A tryptophan, displayed on a β-strand and flanked by polar and nonpolar neighbours, was the most distinctive residue of this site on a DUF4115 domain-containing protein from Pseudoroseomonas. Facing it was a helical minibinder of 86 residues. All structures and effects described here were predicted by a structural model and, although plausible, have not been verified by experiment.

Target sequence: MILRAIQECWVQIRDPRNNQIVLSRLLRAGESYDVPAIPGLLLTTGRIEALVVEVGGTPSRAFAEQTGVRRDIVLDPERFAAAAPAAGAAR

Starting binder: SLSEEEAEDIMFRTLLKILKAASKGSSKKAYSSSYIISKVRRLKRALGGYLSPDAIEMFEEMVESVGKENGIPESVIEELKAIIRS

This is the structural model for those sequences.
């Protein structure tokens, strides 16, 4: 699972079981991060509209039409993959 | 009154501008550490009452990461974090 910034945005990824910060930085436009395969990671961002999640190289539409600060988004590959086919593939 | 979500958005956007302005100070480094500290203190005073403890921790981490990336001295970063935490 890849987290890609299409615009500059601050992101944090946290493991809630031990409160460990896995990533905390300002991603630049075009920069990406390879999310560790750790279940239950939580994403927080200052600009959700600047982020795309890719699962298996396929962009997910899970963040489509959202804006602003979002906190504690569960980075579950299955949920993001389910949203990838199109907006009409709602669960 | 502001919702927590609205306060977080305003806090995030304003704090980011302050931190980037501190790092991009050219000969206009008239935006001294004391000025930056003053602006963050005022921002915390205005919005802190709308923010949950989890949001406060998020903004402390944002100050750490963005401050370091933009070359803000560590002593200033720690002061800003203390303000946000207070």
């Amino acid at each position: 699972m890849i987290l890609r910034a299409i615009q500059e945005c601050w992101v944090q990824i946290r493991d809630p079981r031990n409160n460990q910060i896995v990533l905390s930085r300002l991603l630049r436009a075009g920069e990406s991060y390879d999310v560790p395969a750790i279940p239950g990671l939580l994403l927080t961002t200052g600009r959700i509209e600047a982020l795309v999640v890719e699962v298996g190289g396929t962009p997910s539409r899970a963040f489509a039409e959202q804006t602003g600060v979002r906190r504690d988004i569960v980075l579950d590959p299955e949920r993001f993959a389910a949203a990838a086919p199109a907006a009409g593939a709602a669960r | 009154s502001l919702s927590e979500e609205e306060a977080e958005d305003i806090m995030f956007r304003t704090l980011l501008k302050i931190l980037k302005a501190a790092s991009k100070g050219s000969s206009k480094k008239a935006y001294s550490s004391s000025y930056i500290i003053s602006k963050v203190r005022r921002l915390k005073r205005a919005l802190g009452g709308y923010l949950s403890p989890d949001a406060i921790e998020m903004f402390e981490e944002m100050v750490e990461s963005v401050g370091k990336e933009n070359g803000i001295p560590e002593s200033v970063i720690e002061e800003l974090k203390a303000i946000i935490r207070s």

The binder approached with helices 1 and 3. Its Phe12, Met58, Glu61, Met62 and Ser65 surrounded target Trp10, with salt bridges farther out. Each variant was made from the best design so far and compared with it.

## Met62 to Tyr

Binder Met62, which rested against target Trp10 from helix 3, was changed to Tyr. The swap was predicted to be tolerated, but brought no gain and was not kept. The tyrosine also lay against Trp10, suggesting that either a flexible chain or a ring could supply this contact.

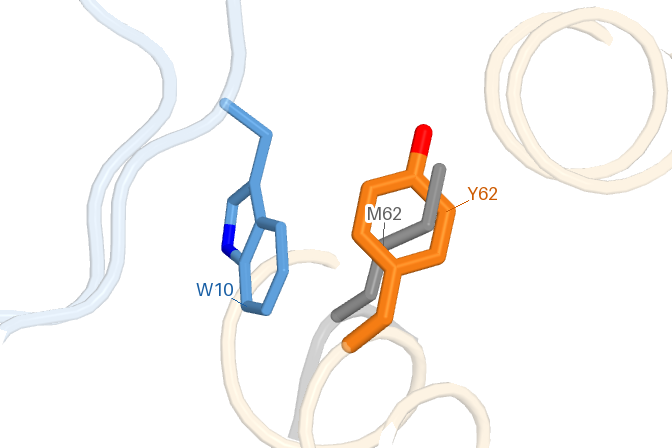
Met62 to Tyr beside target Trp10, with the old side chain in gray, the new one in orange and the target's residues in blue. Throughout, dashed lines are the polar contacts of just the one model drawn; the text goes by what most predictions agree on, which may be fewer bonds.

## Glu8 to Ile and Ser65 to Glu

This variant combined Glu8 to Ile in helix 1 with Ser65 to Glu in helix 3. Binder Glu8 had formed a salt bridge with target Arg71, while Ser65 had hydrogen-bonded to target Trp10 and touched Ser24. Together the swaps were predicted to be damaging. The binder could no longer be placed reliably on the target, and the effects of the two changes could not be separated.

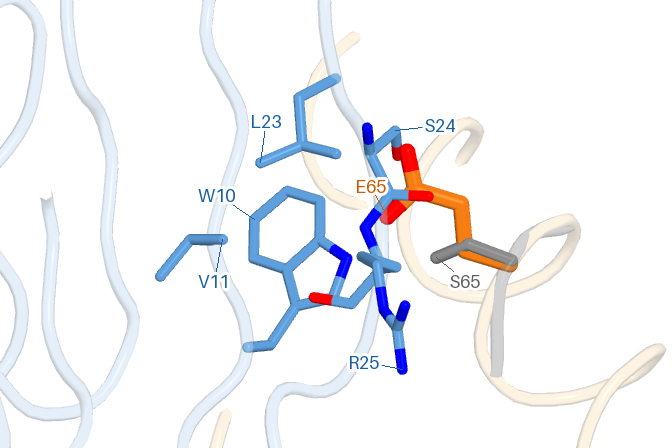
Ser65 to Glu, laid onto the earlier design's pose, near target Trp10, Ser24 and Arg25.

## Asp9 to Phe and Ser52 to Trp

Two aromatic side chains entered together, through Asp9 to Phe in helix 1 and Ser52 to Trp in a loop. Asp9 had only grazed target Gly68 and Val69, as Ser52 had target Arg71. A damaging effect was predicted, and no dependable binding arrangement emerged. The marginal contacts at stake did not explain this, although one or both rings may have been too bulky.

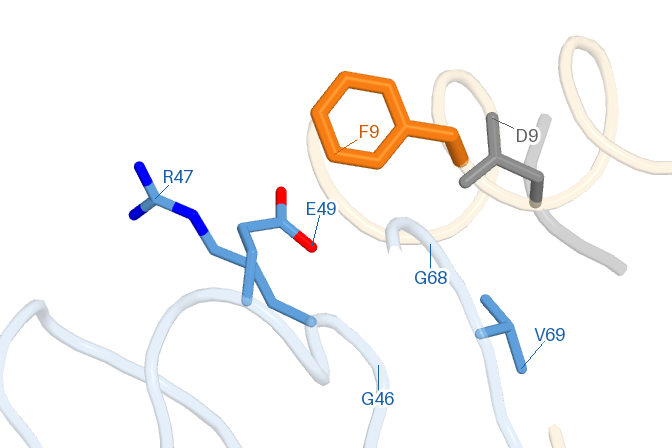
Asp9 to Phe near target Arg47, Glu49, Gly68 and Val69.

## Lys20 to Glu

Lys20 to Glu reversed the charge of a helix 1 residue that had paired with target Glu8. The reversal was predicted to be damaging and left the binder's position uncertain. Most likely, an attraction had become a repulsion between carboxylates.

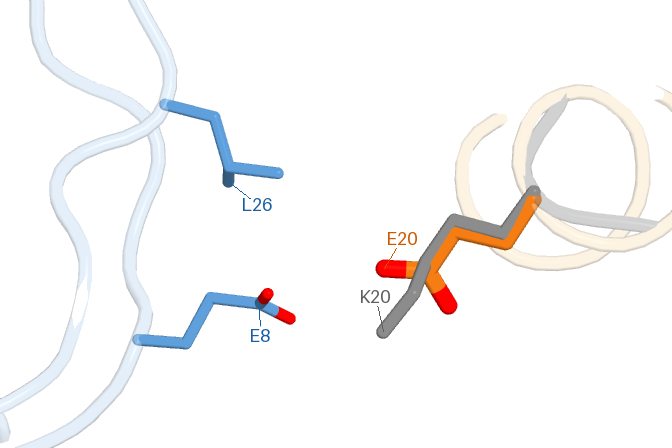
Lys20 to Glu, laid onto the earlier design's pose, with target Glu8 and Leu26.

## Phe12 to Asn

In helix 1, Phe12 lay against target Trp10, Gly46 and Val69. Changing it to Asn was predicted to be tolerated, and Phe stayed. The asparagine gave up the Trp10 and Val69 contacts but still touched Gly46 and hydrogen-bonded to its backbone. That bond, along with shifts elsewhere in the interface, may have offset the lost packing.

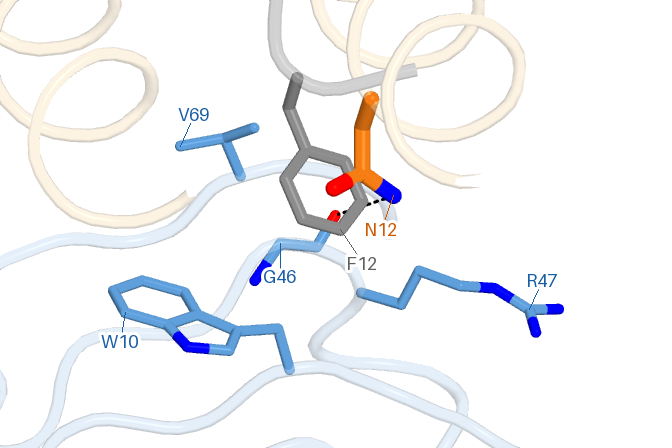
Phe12 to Asn among target Trp10, Gly46, Arg47 and Val69.

## Ser65 to Leu

Ser65 to Leu put a branched hydrocarbon in place of the hydroxyl that bonded to target Trp10 beside Ser24. The prediction was that this would be damaging. With no trustworthy complex to inspect, the probable causes were the missing hydrogen bond and crowding against the target's strands.

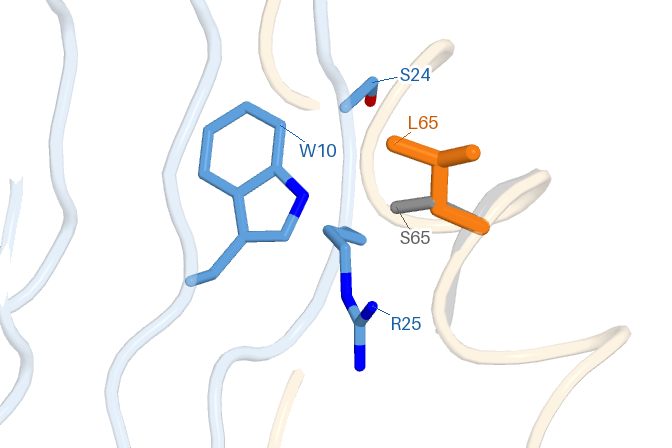
Ser65 to Leu, laid onto the earlier design's pose, beside target Trp10, Ser24 and Arg25.

## Glu69 to Asp

Glu69, in helix 3, made a salt bridge with target Arg25 and a hydrogen bond to the backbone of Leu26. Shortening it to Asp was predicted to be tolerated, though the swap was not adopted. The aspartate held no lasting contact with the target. The original interactions apparently added little, as often happens where water competes for charged groups.

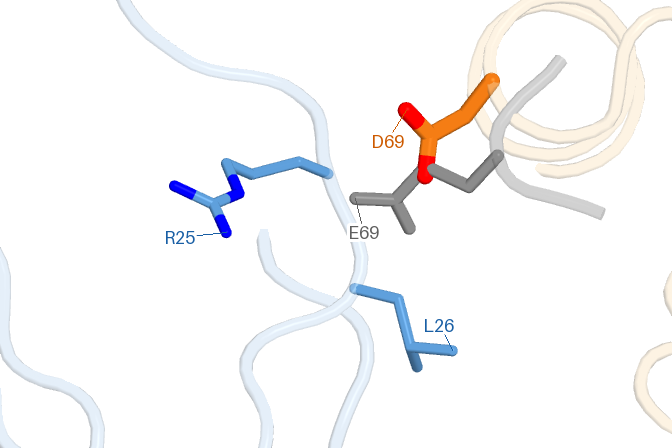
Glu69 to Asp opposite target Arg25 and Leu26.

## Met58 to Glu

Met58, which stretched from helix 3 across target Trp10, Thr44, Val69 and Arg71, was changed to Glu. This was predicted to be damaging, and the binder found no well-defined placement. Despite the nearby arginine, a carboxylate was probably costly to bury against this largely nonpolar patch. The starting binder remained the best design so far.

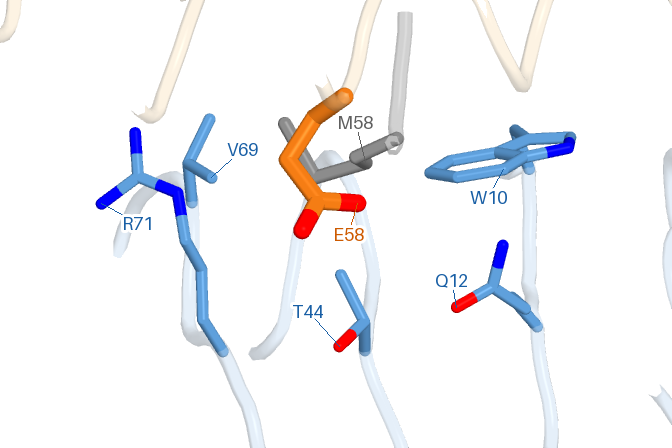
Met58 to Glu facing target Trp10, Thr44, Val69 and Arg71.

## Glu61 to Asp and Asn70 to Leu

Helix 3 received both Glu61 to Asp and Asn70 to Leu. Glu61 had leaned on target Trp10, whereas Asn70 had no persistent partner on the target. The pair was predicted to be strongly advantageous, and both swaps were carried forward.

Asp61 hydrogen-bonded to target Gln12, Leu70 still made no regular target contact, and binder Glu8 gained a salt bridge with target Arg91. The shorter acid may have suited Gln12, while leucine, a better helix former than asparagine, may have steadied the binder. Neither swap could be credited alone.

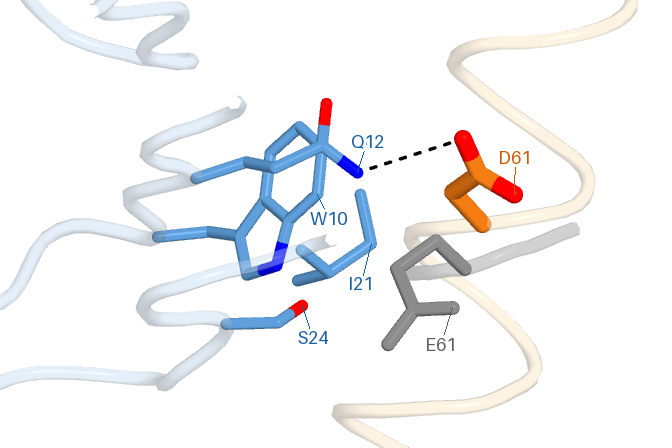
Glu61 to Asp near target Trp10, Gln12, Ile21 and Ser24.

## Asp9 to Asn

In the best design so far, binder Asp9 hydrogen-bonded to the backbone of target Val69. Asp9 to Asn was predicted to be advantageous and was retained. The bond survived; elsewhere, binder Asp61 settled against target Trp10 and the bridge to target Arg91 disappeared. A neutral amide may have been easier than a charge to hold against the backbone, though the local contacts did not establish a cause.

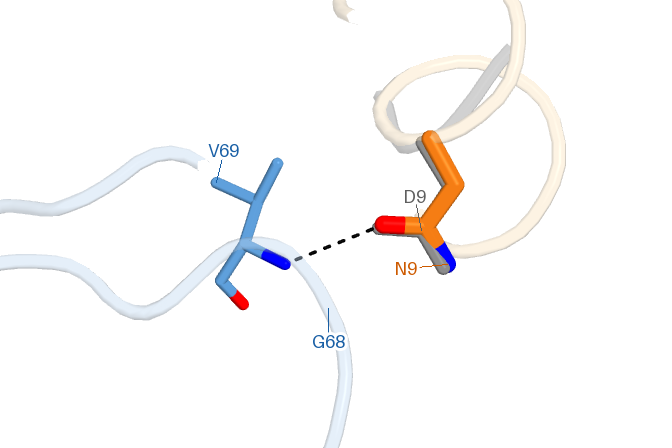
Asp9 to Asn alongside target Gly68 and Val69.

## Ser65 to Arg

Binder Ser65, now hydrogen-bonded to both Trp10 and Ser24 of the target, was changed to Arg. A severely damaging effect was predicted. Arginine still touched Ser24 but made neither bond, and binder Met58 and Asp61 lost their packing against target Val69 and Trp10, respectively. The long side chain seemed to have unsettled its neighbours, and new contacts elsewhere did not compensate.

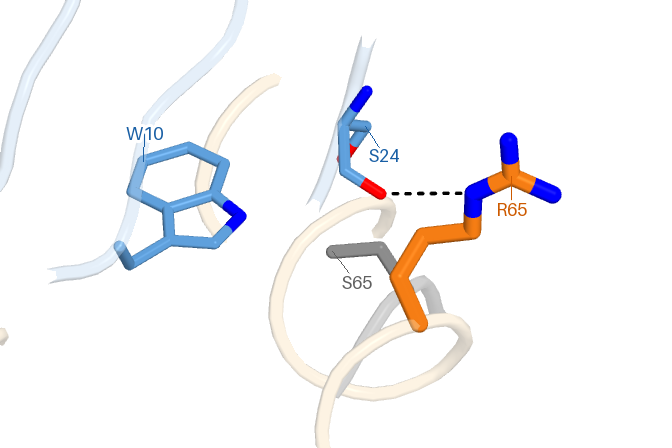
Ser65 to Arg beside target Trp10 and Ser24.

## Ser65 to Gln

Ser65 to Gln offered an uncharged amide in place of the hydroxyl bonded to target Trp10 and Ser24. It was predicted to be highly damaging. Glutamine lay against Ser24 without either hydrogen bond, and binder Asp61 again slipped off Trp10. Polarity alone appeared insufficient, perhaps because the polar group had to sit close to the helix.

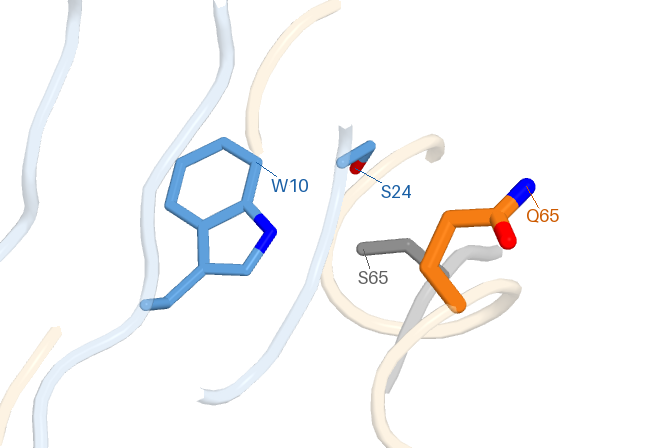
Ser65 to Gln with target Trp10 and Ser24.

## Ser65 to Ile

With Ser65 to Ile, the binder's link to target Trp10 and Ser24 was exchanged for a nonpolar, β-branched side chain. The swap was predicted to be very damaging, and no reliable complex resulted. Every replacement tried here had been larger than serine, which pointed to a tight space suited to a small hydroxyl group.

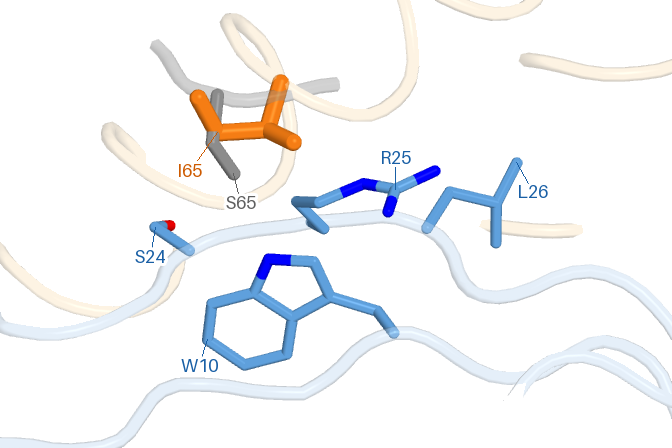
Ser65 to Ile near target Trp10, Ser24, Arg25 and Leu26.

## Glu8 to Ala

Binder Glu8, which touched target Val69 and paired with Arg71, was trimmed to Ala. Predicted to be tolerated, the swap left the best design so far unchanged. Alanine merely brushed Val69, so the salt bridge appeared dispensable. This cast suspicion on Ser65 to Glu in the earlier double swap, although Glu8 to Ile was never tested alone.

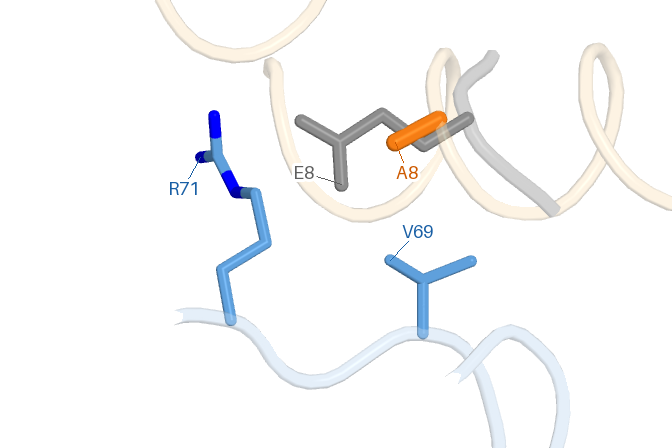
Glu8 to Ala opposite target Val69 and Arg71.

## Phe12 to Tyr

Phe12 to Tyr added a hydroxyl to the binder ring that contacted target Trp10, Gly46 and Val69. The addition was predicted to be strongly advantageous and was kept. Tyrosine no longer packed against Val69, but stayed on Trp10 and Gly46 and hydrogen-bonded to the Trp10 backbone. The gain probably came from combining ring packing and a well-directed bond in one fairly rigid side chain.

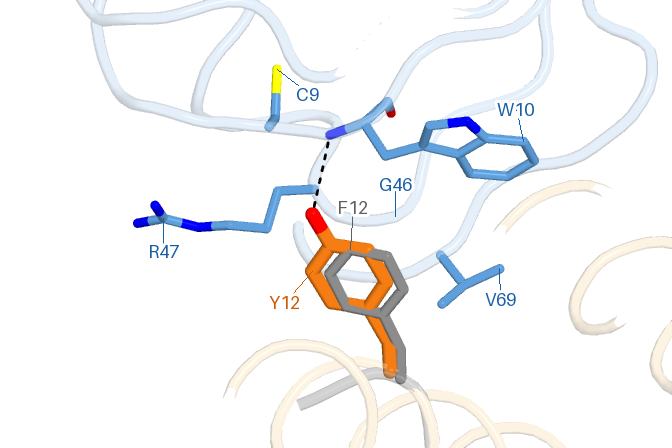
Phe12 to Tyr among target Cys9, Trp10, Gly46 and Val69.

## Tyr12 to Asn

The new Tyr12, with its hold on target Trp10 and Gly46, was changed to Asn. This was predicted to be severely damaging. As before, asparagine touched Gly46 and bonded to its backbone without reaching Trp10. It had roughly matched phenylalanine, but apparently could not replace both the ring and the hydroxyl of tyrosine.

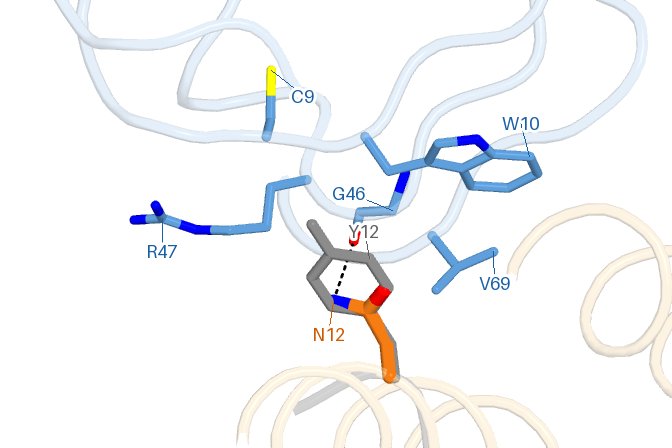
Tyr12 to Asn near target Cys9, Trp10, Gly46 and Val69.

## Leu16 to Ala and Met62 to Ile

Leu16 to Ala in helix 1 accompanied Met62 to Ile in helix 3. The original residues had rested on target Leu26 and Trp10, respectively. The combination was predicted to be damaging. Ala16 fell short of the target, while Ile62 kept its contact with Trp10 and binder Asp61 lost its own. Uncovering Leu26 was a plausible cause, but the branched isoleucine could also have contributed.

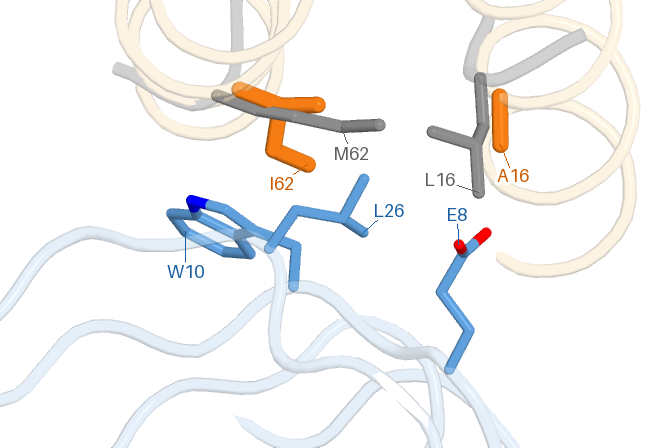
Leu16 to Ala and Met62 to Ile with target Glu8, Trp10 and Leu26.

## Met58 to His and Asp61 to Glu

Met58 to His was paired with Asp61 to Glu. Met58 had spanned target Trp10, Thr44, Val69 and Arg71, and Asp61 had touched Trp10 while bonding to Gln12. The predicted effect was highly damaging. His58 retained only Thr44 and Arg71, Glu61 kept only the Gln12 bond, and binder Tyr12 also ceased to pack against Trp10. A looser enclosure of the tryptophan was the likely reason, though neither swap could be singled out.

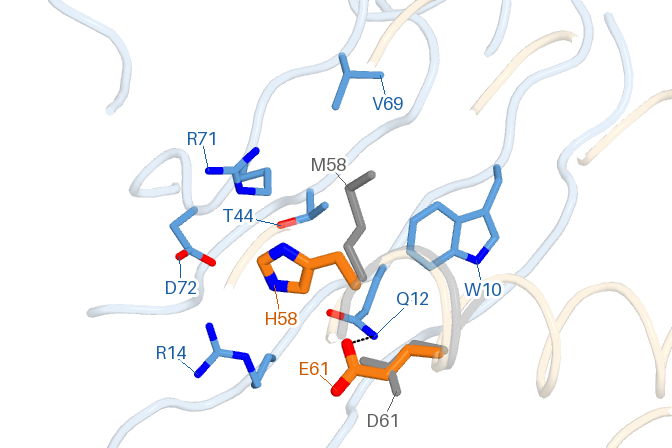
Met58 to His and Asp61 to Glu facing target Trp10, Gln12, Thr44, Val69 and Arg71.

## The resulting design and the site's preferences

The best design overall carried Asp9 to Asn, Phe12 to Tyr, Glu61 to Asp and Asn70 to Leu. Together these were predicted to be strongly advantageous over the start, with a confidently modelled interface.

Final binder: SLSEEEAENIMYRTLLKILKAASKGSSKKAYSSSYIISKVRRLKRALGGYLSPDAIEMFEDMVESVGKELGIPESVIEELKAIIRS

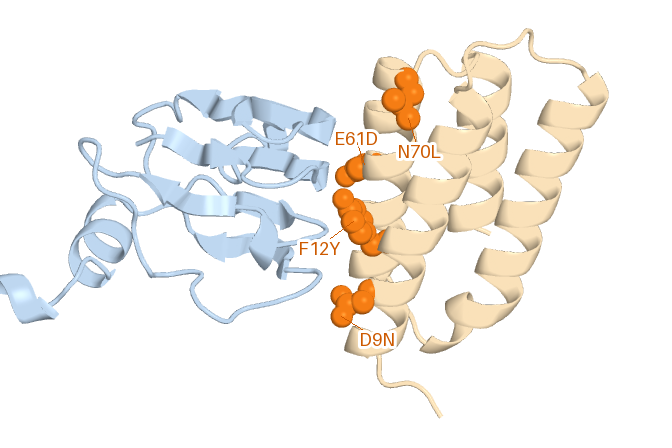
The whole final complex, with the target in pale blue, the binder in pale orange and the side chains that differ from the start as orange spheres.

The predictions favored a binder that enclosed target Trp10 with nonpolar surface and closely fitted hydrogen bonds. Binder position 12 did best with tyrosine, which met both the tryptophan and its backbone, and position 65 with a small serine. Position 58 favored flexible, nonpolar methionine, while position 62 accepted methionine or tyrosine. Asp61, bonded to target Gln12, and Leu70 were supported only as a pair.

Around this centre, the predictions favored neutral Asn9 against the backbone of target Val69, positive Lys20 opposite target Glu8 and, less certainly, Leu16 over target Leu26. The salt bridges of binder Glu8 and Glu69 could each be spared. The changes to avoid were added bulk at position 65, negative charge at 20 or 58, large rings at 9 and 52 together, and swaps that withdrew the final design's packing from Trp10.